# Tuning a nanobody against an acyl-CoA thioesterase

The target was an acyl-CoA thioesterase from Alphaproteobacteria, or possibly one domain of it. The binding site lay mostly on strands, with a helix and loops alongside.

Target sequence: MLTNTRVIRVQWGDCDPAGIVFYPRYFEWFDACSILLFEKATGMTKIRMLEKYHGAGLALLEARATFKVASQYGDDIEIETRVSEFRRSSFFMHHRVMKGDVLALEGFETRVWTTRDANDNNRMRSAPIPPEVRAGFDRA

Starting nanobody: EVQLVESGGGLVQAGGSLGLSCSASGLTETISYMGWYRQAPGKQREFVARINSSRRPNYADTVKGRFTISRDNAKNTVYLQMNSLKPEDTAVYYCSSILESQLSYWGQGTLVTVSS

This is the structural model for those sequences.
């Protein structure tokens, strides 16, 4: 199954007054990582995907994280992202945050493929994942 | 398409040295990080070393002082000089790259065997 790994050097502005990463920052990173994985799978940018798939989004239904080891200013963390399970329209993201060999945090997202409703331009609805998008994840 | 090709693996006696290299091709953008990971049989892949485009290195504690990472930005090539090798360094060594777009790529791996 396709994965992507991103390296982040923790910046001063990523941290709270306790000197550790402000926890919502991880969810911002997970969102970006999920987008990057889909860009890798499809070979196109997020903007191009929105155009091609009629406003298609990776709508978030649920996000959670298990916090194990705090990270602080100057740390290098790796975020490895994969889709752990595909369903018809929904899919599950798994993020592993590594500090060297230490698993610092695991992130989990439930997302759904959405597209603009044909009869109501202001409404998004779930839709099956396009076969060509799904096939992009079968690369080694 | 981005391809990473490792070379330099082989059999070496404990206390010996070995140099690995990895060249990236098929690039349409600059490489932000290049690095090395290793996986011994039955174990999880582990970080060895990483170097950014300004050639600032970062090492796993288990290899500090014994391994040196370097890169040639003009050749898009990363090197790993491994000294004072131990049997526990035996693993398949994987090259990695992370592009400025933050997309990552892996090589096929090269086997390093350190005999006692």
């Amino acid at each position: 199954m396709l994965t992507n790994t991103r390296v982040i050097r923790v910046q001063w502005g990523d941290c709270d007054p306790a000197g550790i990463v402000f926890y919502p920052r991880y969810f911002e990173w997970f969102d970006a990582c999920s987008i990057l994985l889909f860009e890798k799978a499809t070979g196109m940018t997020k903007i191009r995907m929105l155009e091609k798939y009629h406003g298609a989004g990776l709508a978030l239904l649920e996000a959670r994280a298990t916090f194990k080891v705090a990270s602080q200013y100057g740390d290098d963390i790796e975020i490895e992202t994969r889709v752990s399970e595909f369903r018809r329209s929904s899919f599950f993201m798994h993020h592993r945050v590594m500090k060297g060999d230490v698993l610092a945090l695991e992130g989990f997202e439930t997302r759904v493929w959405t597209t603009r409703d044909a009869n109501d331009n202001n409404r998004m609805r779930s839709a099956p994942i396009p076969p060509e998008v799904r096939a992009g994840f079968d690369r080694a | 398409e981005v391809q990473l090709v490792e070379s330099g693996g082989g059999l070496v006696q404990a206390g010996g040295s070995l140099g690995l290299s990895c060249s990236a091709s098929g690039l349409t953008e600059t490489i932000s990080y290049m690095g090395w990971y290793r996986q011994a049989p039955g174990k999880q892949r582990e970080f060895v070393a990483r170097i950014n485009s300004s050639r600032r290195p970062n090492y796993a504690d288990t290899v500090k002082g014994r391994f040196t990472i370097s890169r040639d930005n003009a050749k898009n090539t990363v090197y790993l000089q491994m000294n004072s090798l131990k049997p526990e360094d035996t693993a398949v060594y994987y090259c990695s790259s992370i592009l400025e777009s933050q997309l990552s790529y892996w090589g096929q791996g090269t086997l390093v065997t350190v005999s006692s």

Nothing was tested at the bench: the structures and all effects on binding were computed predictions. Numbering is sequential along each chain, with no antibody scheme applied.

At the start, the binder's CDR3 lay along target strand residues Asn4 to Val7 and reached Leu36 and Lys40 on the helix. Binder Tyr33 and Arg50 covered target Val7, while binder Tyr37, Arg50 and Asn58 met an acidic patch formed by target Asp76 and Glu78.

## CDR3 along the strand and helix

Round 1 changed binder arginine 50 to proline, serine 101 to glycine and leucine 103 to phenylalanine, and the prediction was strongly unfavorable. Arg50 in CDR2 had formed a salt bridge with target Glu78, and in CDR3, Ser101 had grazed target Leu36 while Leu103 rested on Leu36 and Lys40. The variant had no reliable placement, and no single replacement could be blamed.

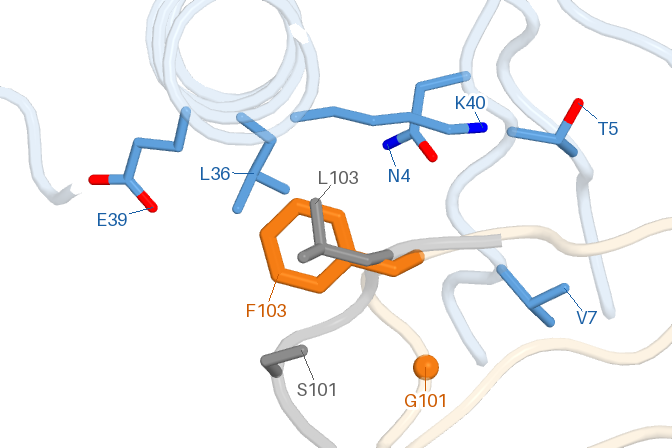
Leucine 103 to phenylalanine and serine 101 to glycine near target Leu36 and Lys40, with old side chains gray, new ones orange and target residues blue. These views use one predicted model apiece and draw its polar contacts as dashes; a bond that most other predictions lack is treated as absent in the text.

Modelling serine 104 to phenylalanine in round 2 suggested far poorer binding. This CDR3 serine had hydrogen bonded through its backbone to target Asn4 and Lys40, and through its hydroxyl to Asn4 and the Thr5 backbone. No convincing complex remained, perhaps because a bulky ring without a polar group could not fill that role.

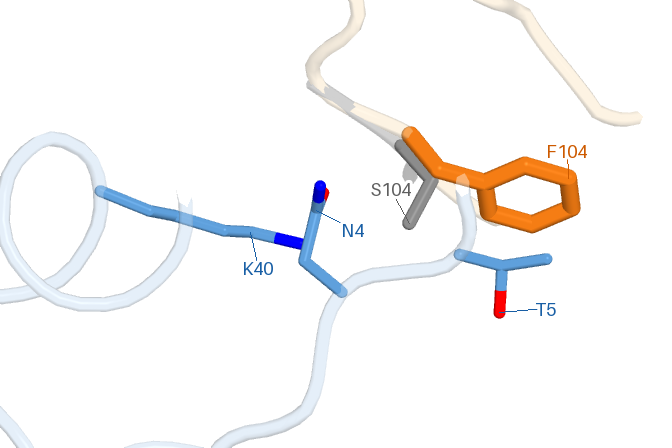
Serine 104 to phenylalanine beside target Asn4, Thr5 and Lys40.

With serine 104 to aspartate in round 3, the target was expected to be held about equally tightly. Aspartate lost the side-chain bond to target Asn4 but kept the others and added a salt bridge to Lys40, while binder Arg56 gained one to target Asp76. Gains and losses may have cancelled, and the start remained the running best.

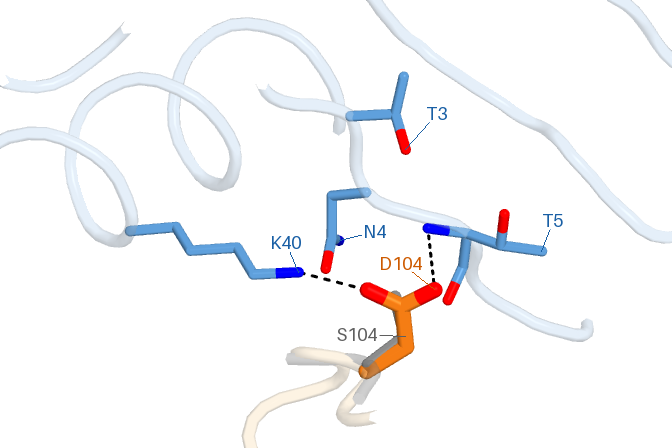
Serine 104 to aspartate with target Thr3, Asn4, Thr5 and Lys40.

As far as predicted binding went, leucine 103 to proline in round 4 was highly detrimental. Leucine had lain against target Leu36 and Lys40, and the variant could not be placed with confidence. Proline probably removed that nonpolar cover and distorted a backbone whose neighbors bonded to the target.

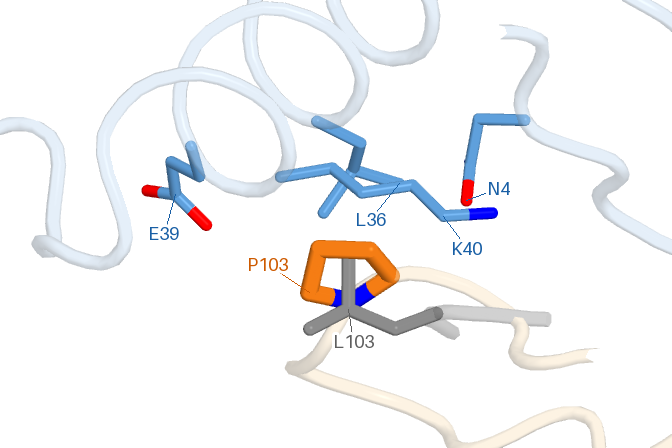
Leucine 103 to proline near target Leu36, Glu39 and Lys40.

Round 5 took serine 101 to alanine, and computed binding went down. Both side chains only brushed target Leu36, and binder Arg56 and Ile98 actually gained contacts, so the interface did not explain the loss.

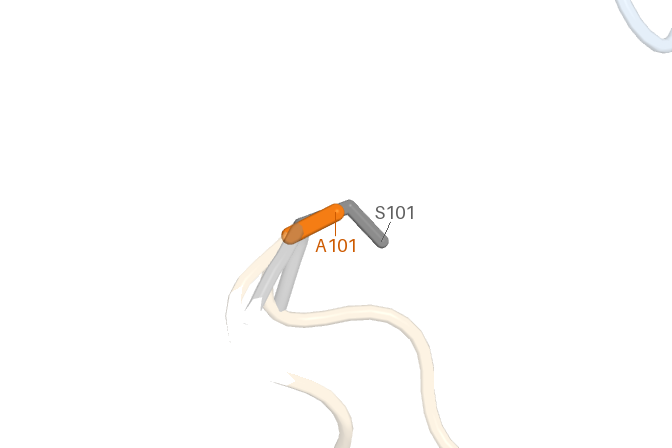
Serine 101 to alanine, with no target residue near enough to draw.

Round 6 combined arginine 50 to leucine, asparagine 58 to aspartate and glutamine 102 to isoleucine, with a very unfavorable prediction. No dependable complex emerged. The replacements removed the salt bridge to target Glu78, put a negative charge where CDR2 had hydrogen bonded to target Asp76, and took away a CDR3 hydrogen bond to target Arg6. Any of these could have hurt.

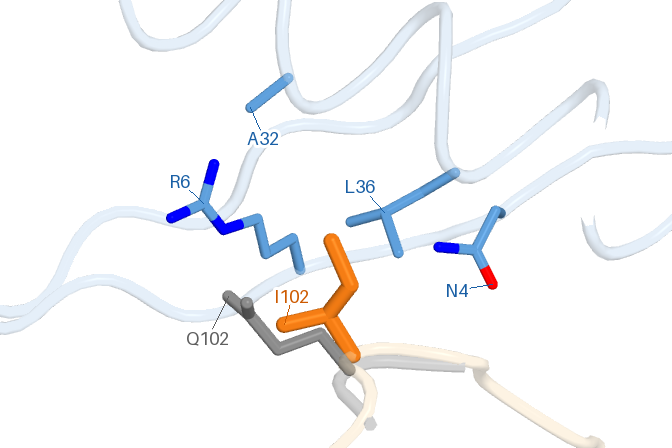
Glutamine 102 to isoleucine, laid onto the earlier design's pose, near target Asn4, Arg6 and Leu36.

The calculation for serine 104 to threonine in round 7 pointed to much poorer binding. Threonine still offered a hydroxyl for target Asn4 and Thr5, yet the binder found no clear seat. Branching right next to the backbone may have crowded this spot.

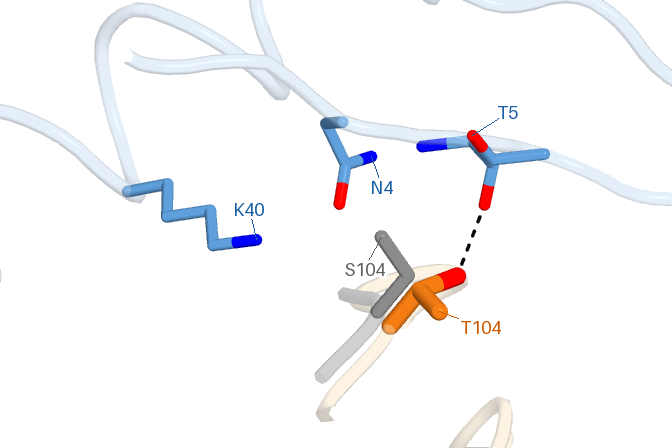
Serine 104 to threonine beside target Asn4, Thr5 and Lys40.

## Around target Val7 and the acidic patch

With round 8's tyrosine 33 to tryptophan, isoleucine 98 to valine and glutamine 102 to asparagine, the target was predicted to be held more tightly. The larger CDR1 ring kept target Val7 and also reached Asp76. In CDR3, Val98 only skimmed target Arg6 and Val7, where isoleucine had packed, and Asn102 lost the hydrogen bond to Arg6 while keeping its backbone bond to Asn4. Binder Arg50 and Asn58 also gained contact with target Asp76. Better coverage there was a plausible cause, though no replacement was isolated. All three entered the running best.

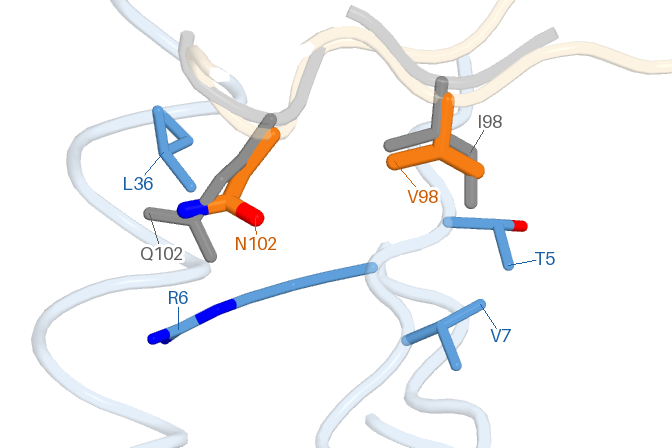
Glutamine 102 to asparagine and isoleucine 98 to valine with target Thr5, Arg6, Val7 and Leu36.

For modelled binding, arginine 50 to tyrosine in round 9 was severely detrimental. Arginine had covered target Val7, bonded to the Asp76 backbone and paired with Glu78. Tyrosine gave no trustworthy arrangement, suggesting that this acidic patch needed a long, positive side chain.

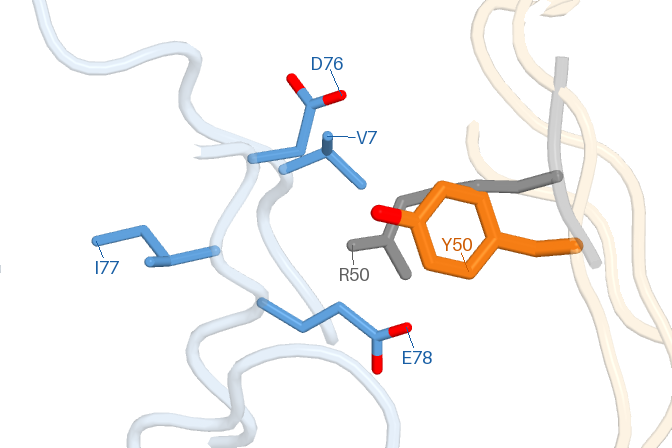
Arginine 50 to tyrosine near target Val7, Asp76 and Glu78.

Round 10 brought asparagine 58 to phenylalanine, serine 101 to threonine and leucine 103 to asparagine, and predicted binding fell sharply. The old residues had touched target Asp76, Leu36 and Lys40, respectively. The binder now sat elsewhere, with Phe58 on target Asn119 to Asn121, Thr101 on target Pro131, and Asn103 on Pro131 and Glu132. Losing both a polar and a nonpolar contact may have undermined the original site.

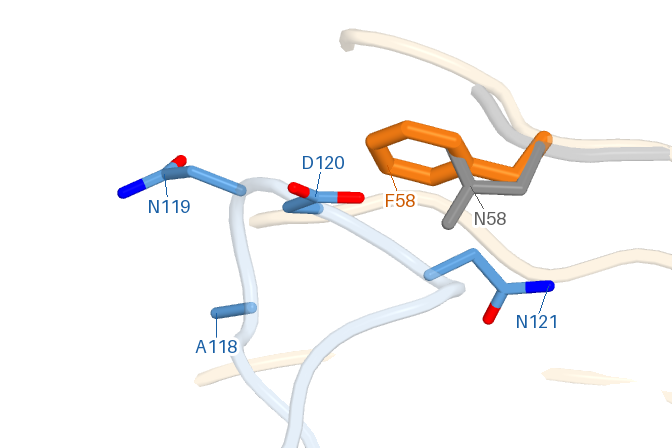
Asparagine 58 to phenylalanine, with the old binder laid onto the new pose, near target Asn119, Asp120 and Asn121.

## Between target Asn4 and Lys40

Round 11 changed tryptophan 33 to phenylalanine, asparagine 102 to glutamate and serine 104 to alanine, and the computed effect was heavily unfavorable. The ring over target Val7 and Asp76 shrank, a charge appeared at the position facing Arg6, and the hydroxyl serving Asn4 and Thr5 vanished. No credible complex formed, and the three effects could not be separated.

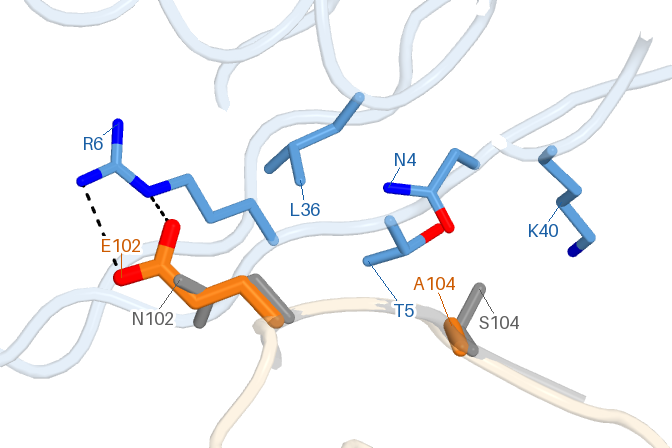
Asparagine 102 to glutamate and serine 104 to alanine near target Asn4, Thr5, Arg6 and Lys40.

Modelling serine 104 to tyrosine in round 12 indicated far weaker binding. Serine's bonds to target Asn4, Thr5 and Lys40 gave way to an uncertain placement. As with phenylalanine, the ring was probably too large.

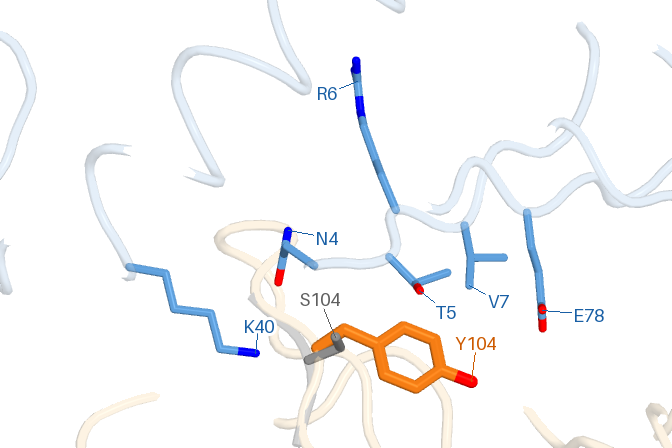
Serine 104 to tyrosine among target Asn4 to Val7, Lys40 and Glu78.

With serine 104 to asparagine in round 13, a tighter hold on the target was expected. Asparagine kept the backbone bonds to target Asn4 and Lys40 and the bond to the Thr5 backbone, but traded the side-chain bond to Asn4 for one to Lys40. Its amide could both donate and accept hydrogen bonds, a possible advantage over aspartate. Asn104 joined the running best.

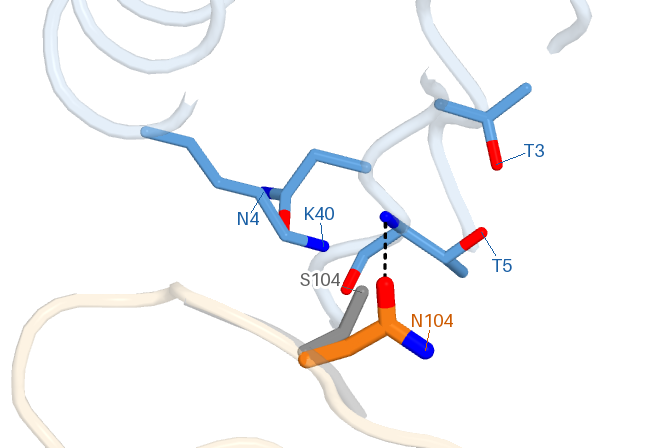
Serine 104 to asparagine with target Thr3, Asn4, Thr5 and Lys40.

## The CDR2 rim

In terms of predicted binding, serine 54 to aspartate in round 14 was roughly neutral. Neither residue made lasting contact with the target from this CDR2 position, and serine stayed.

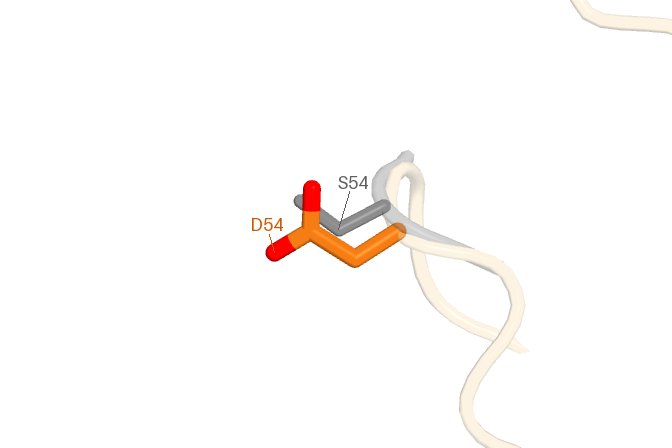
Serine 54 to aspartate, with no target residue within drawing range.

Round 15 took asparagine 52 to serine, proline 57 to threonine and valine 98 to isoleucine, and computed binding went up. Position 52 lost a faint touch on target Arg9, and position 57 had no stable contact before or after. The restored Ile98 again nestled against target Arg6 and Val7, and binder Arg56 settled onto target Asp76. Fuller packing or a reshaped CDR2 could have been responsible, and all three replacements were carried forward.

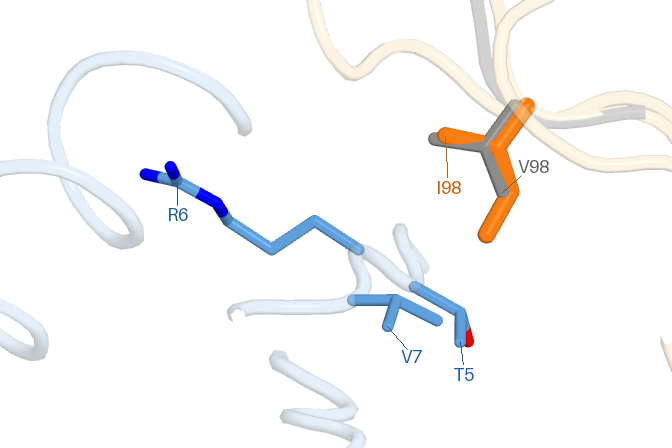
Valine 98 to isoleucine beside target Thr5, Arg6 and Val7.

Round 16, arginine 55 to leucine, had essentially no predicted effect. Neither side chain engaged the target consistently, and the running best kept its arginine.

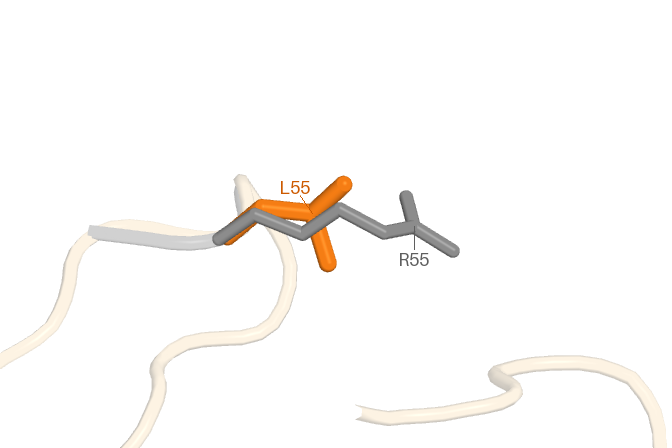
Arginine 55 to leucine, with no target residue close enough to show.

## The whole interface

The best design overall came from round 15 and was predicted to bind far better than the start, with a confidently modelled interface. It differed from the start at Trp33, Ser52, Thr57, Asn102 and Asn104.

Final nanobody: EVQLVESGGGLVQAGGSLGLSCSASGLTETISWMGWYRQAPGKQREFVARISSSRRTNYADTVKGRFTISRDNAKNTVYLQMNSLKPEDTAVYYCSSILESNLNYWGQGTLVTVSS

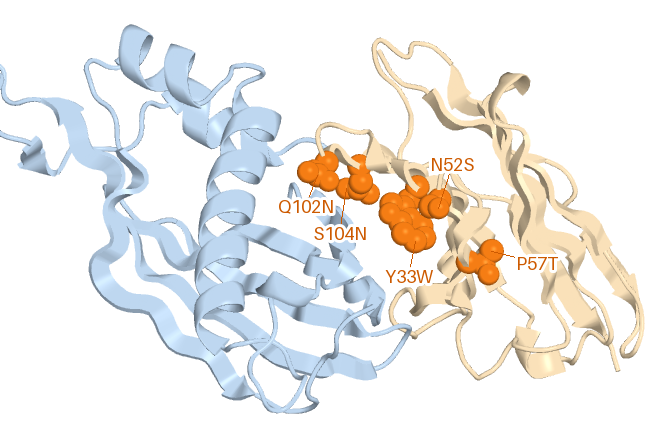
The final complex, with the target pale blue, the binder pale orange and side chains that differ from the start as orange spheres.

Around target Val7, Asp76 and Glu78, the predictions favored positive and hydrogen-bonding partners beside an aromatic ring. Binder Arg50 had the clearest support, accompanied by Tyr37 at target Glu78 and by Trp33, Arg56 and Asn58 at target Asp76. Framework Phe47 rested on target Gly100.

In CDR3, the predictions favored aliphatic side chains, with Ile98 on the target's strand and Leu103 on its helix, plus backbone hydrogen bonds from positions 102 and 104. Position 104 did best with a compact polar residue, asparagine above all.

The replacements to avoid on this evidence were aromatic rings or threonine at binder position 104, proline at 103, alanine at 101 and loss of the arginine at 50.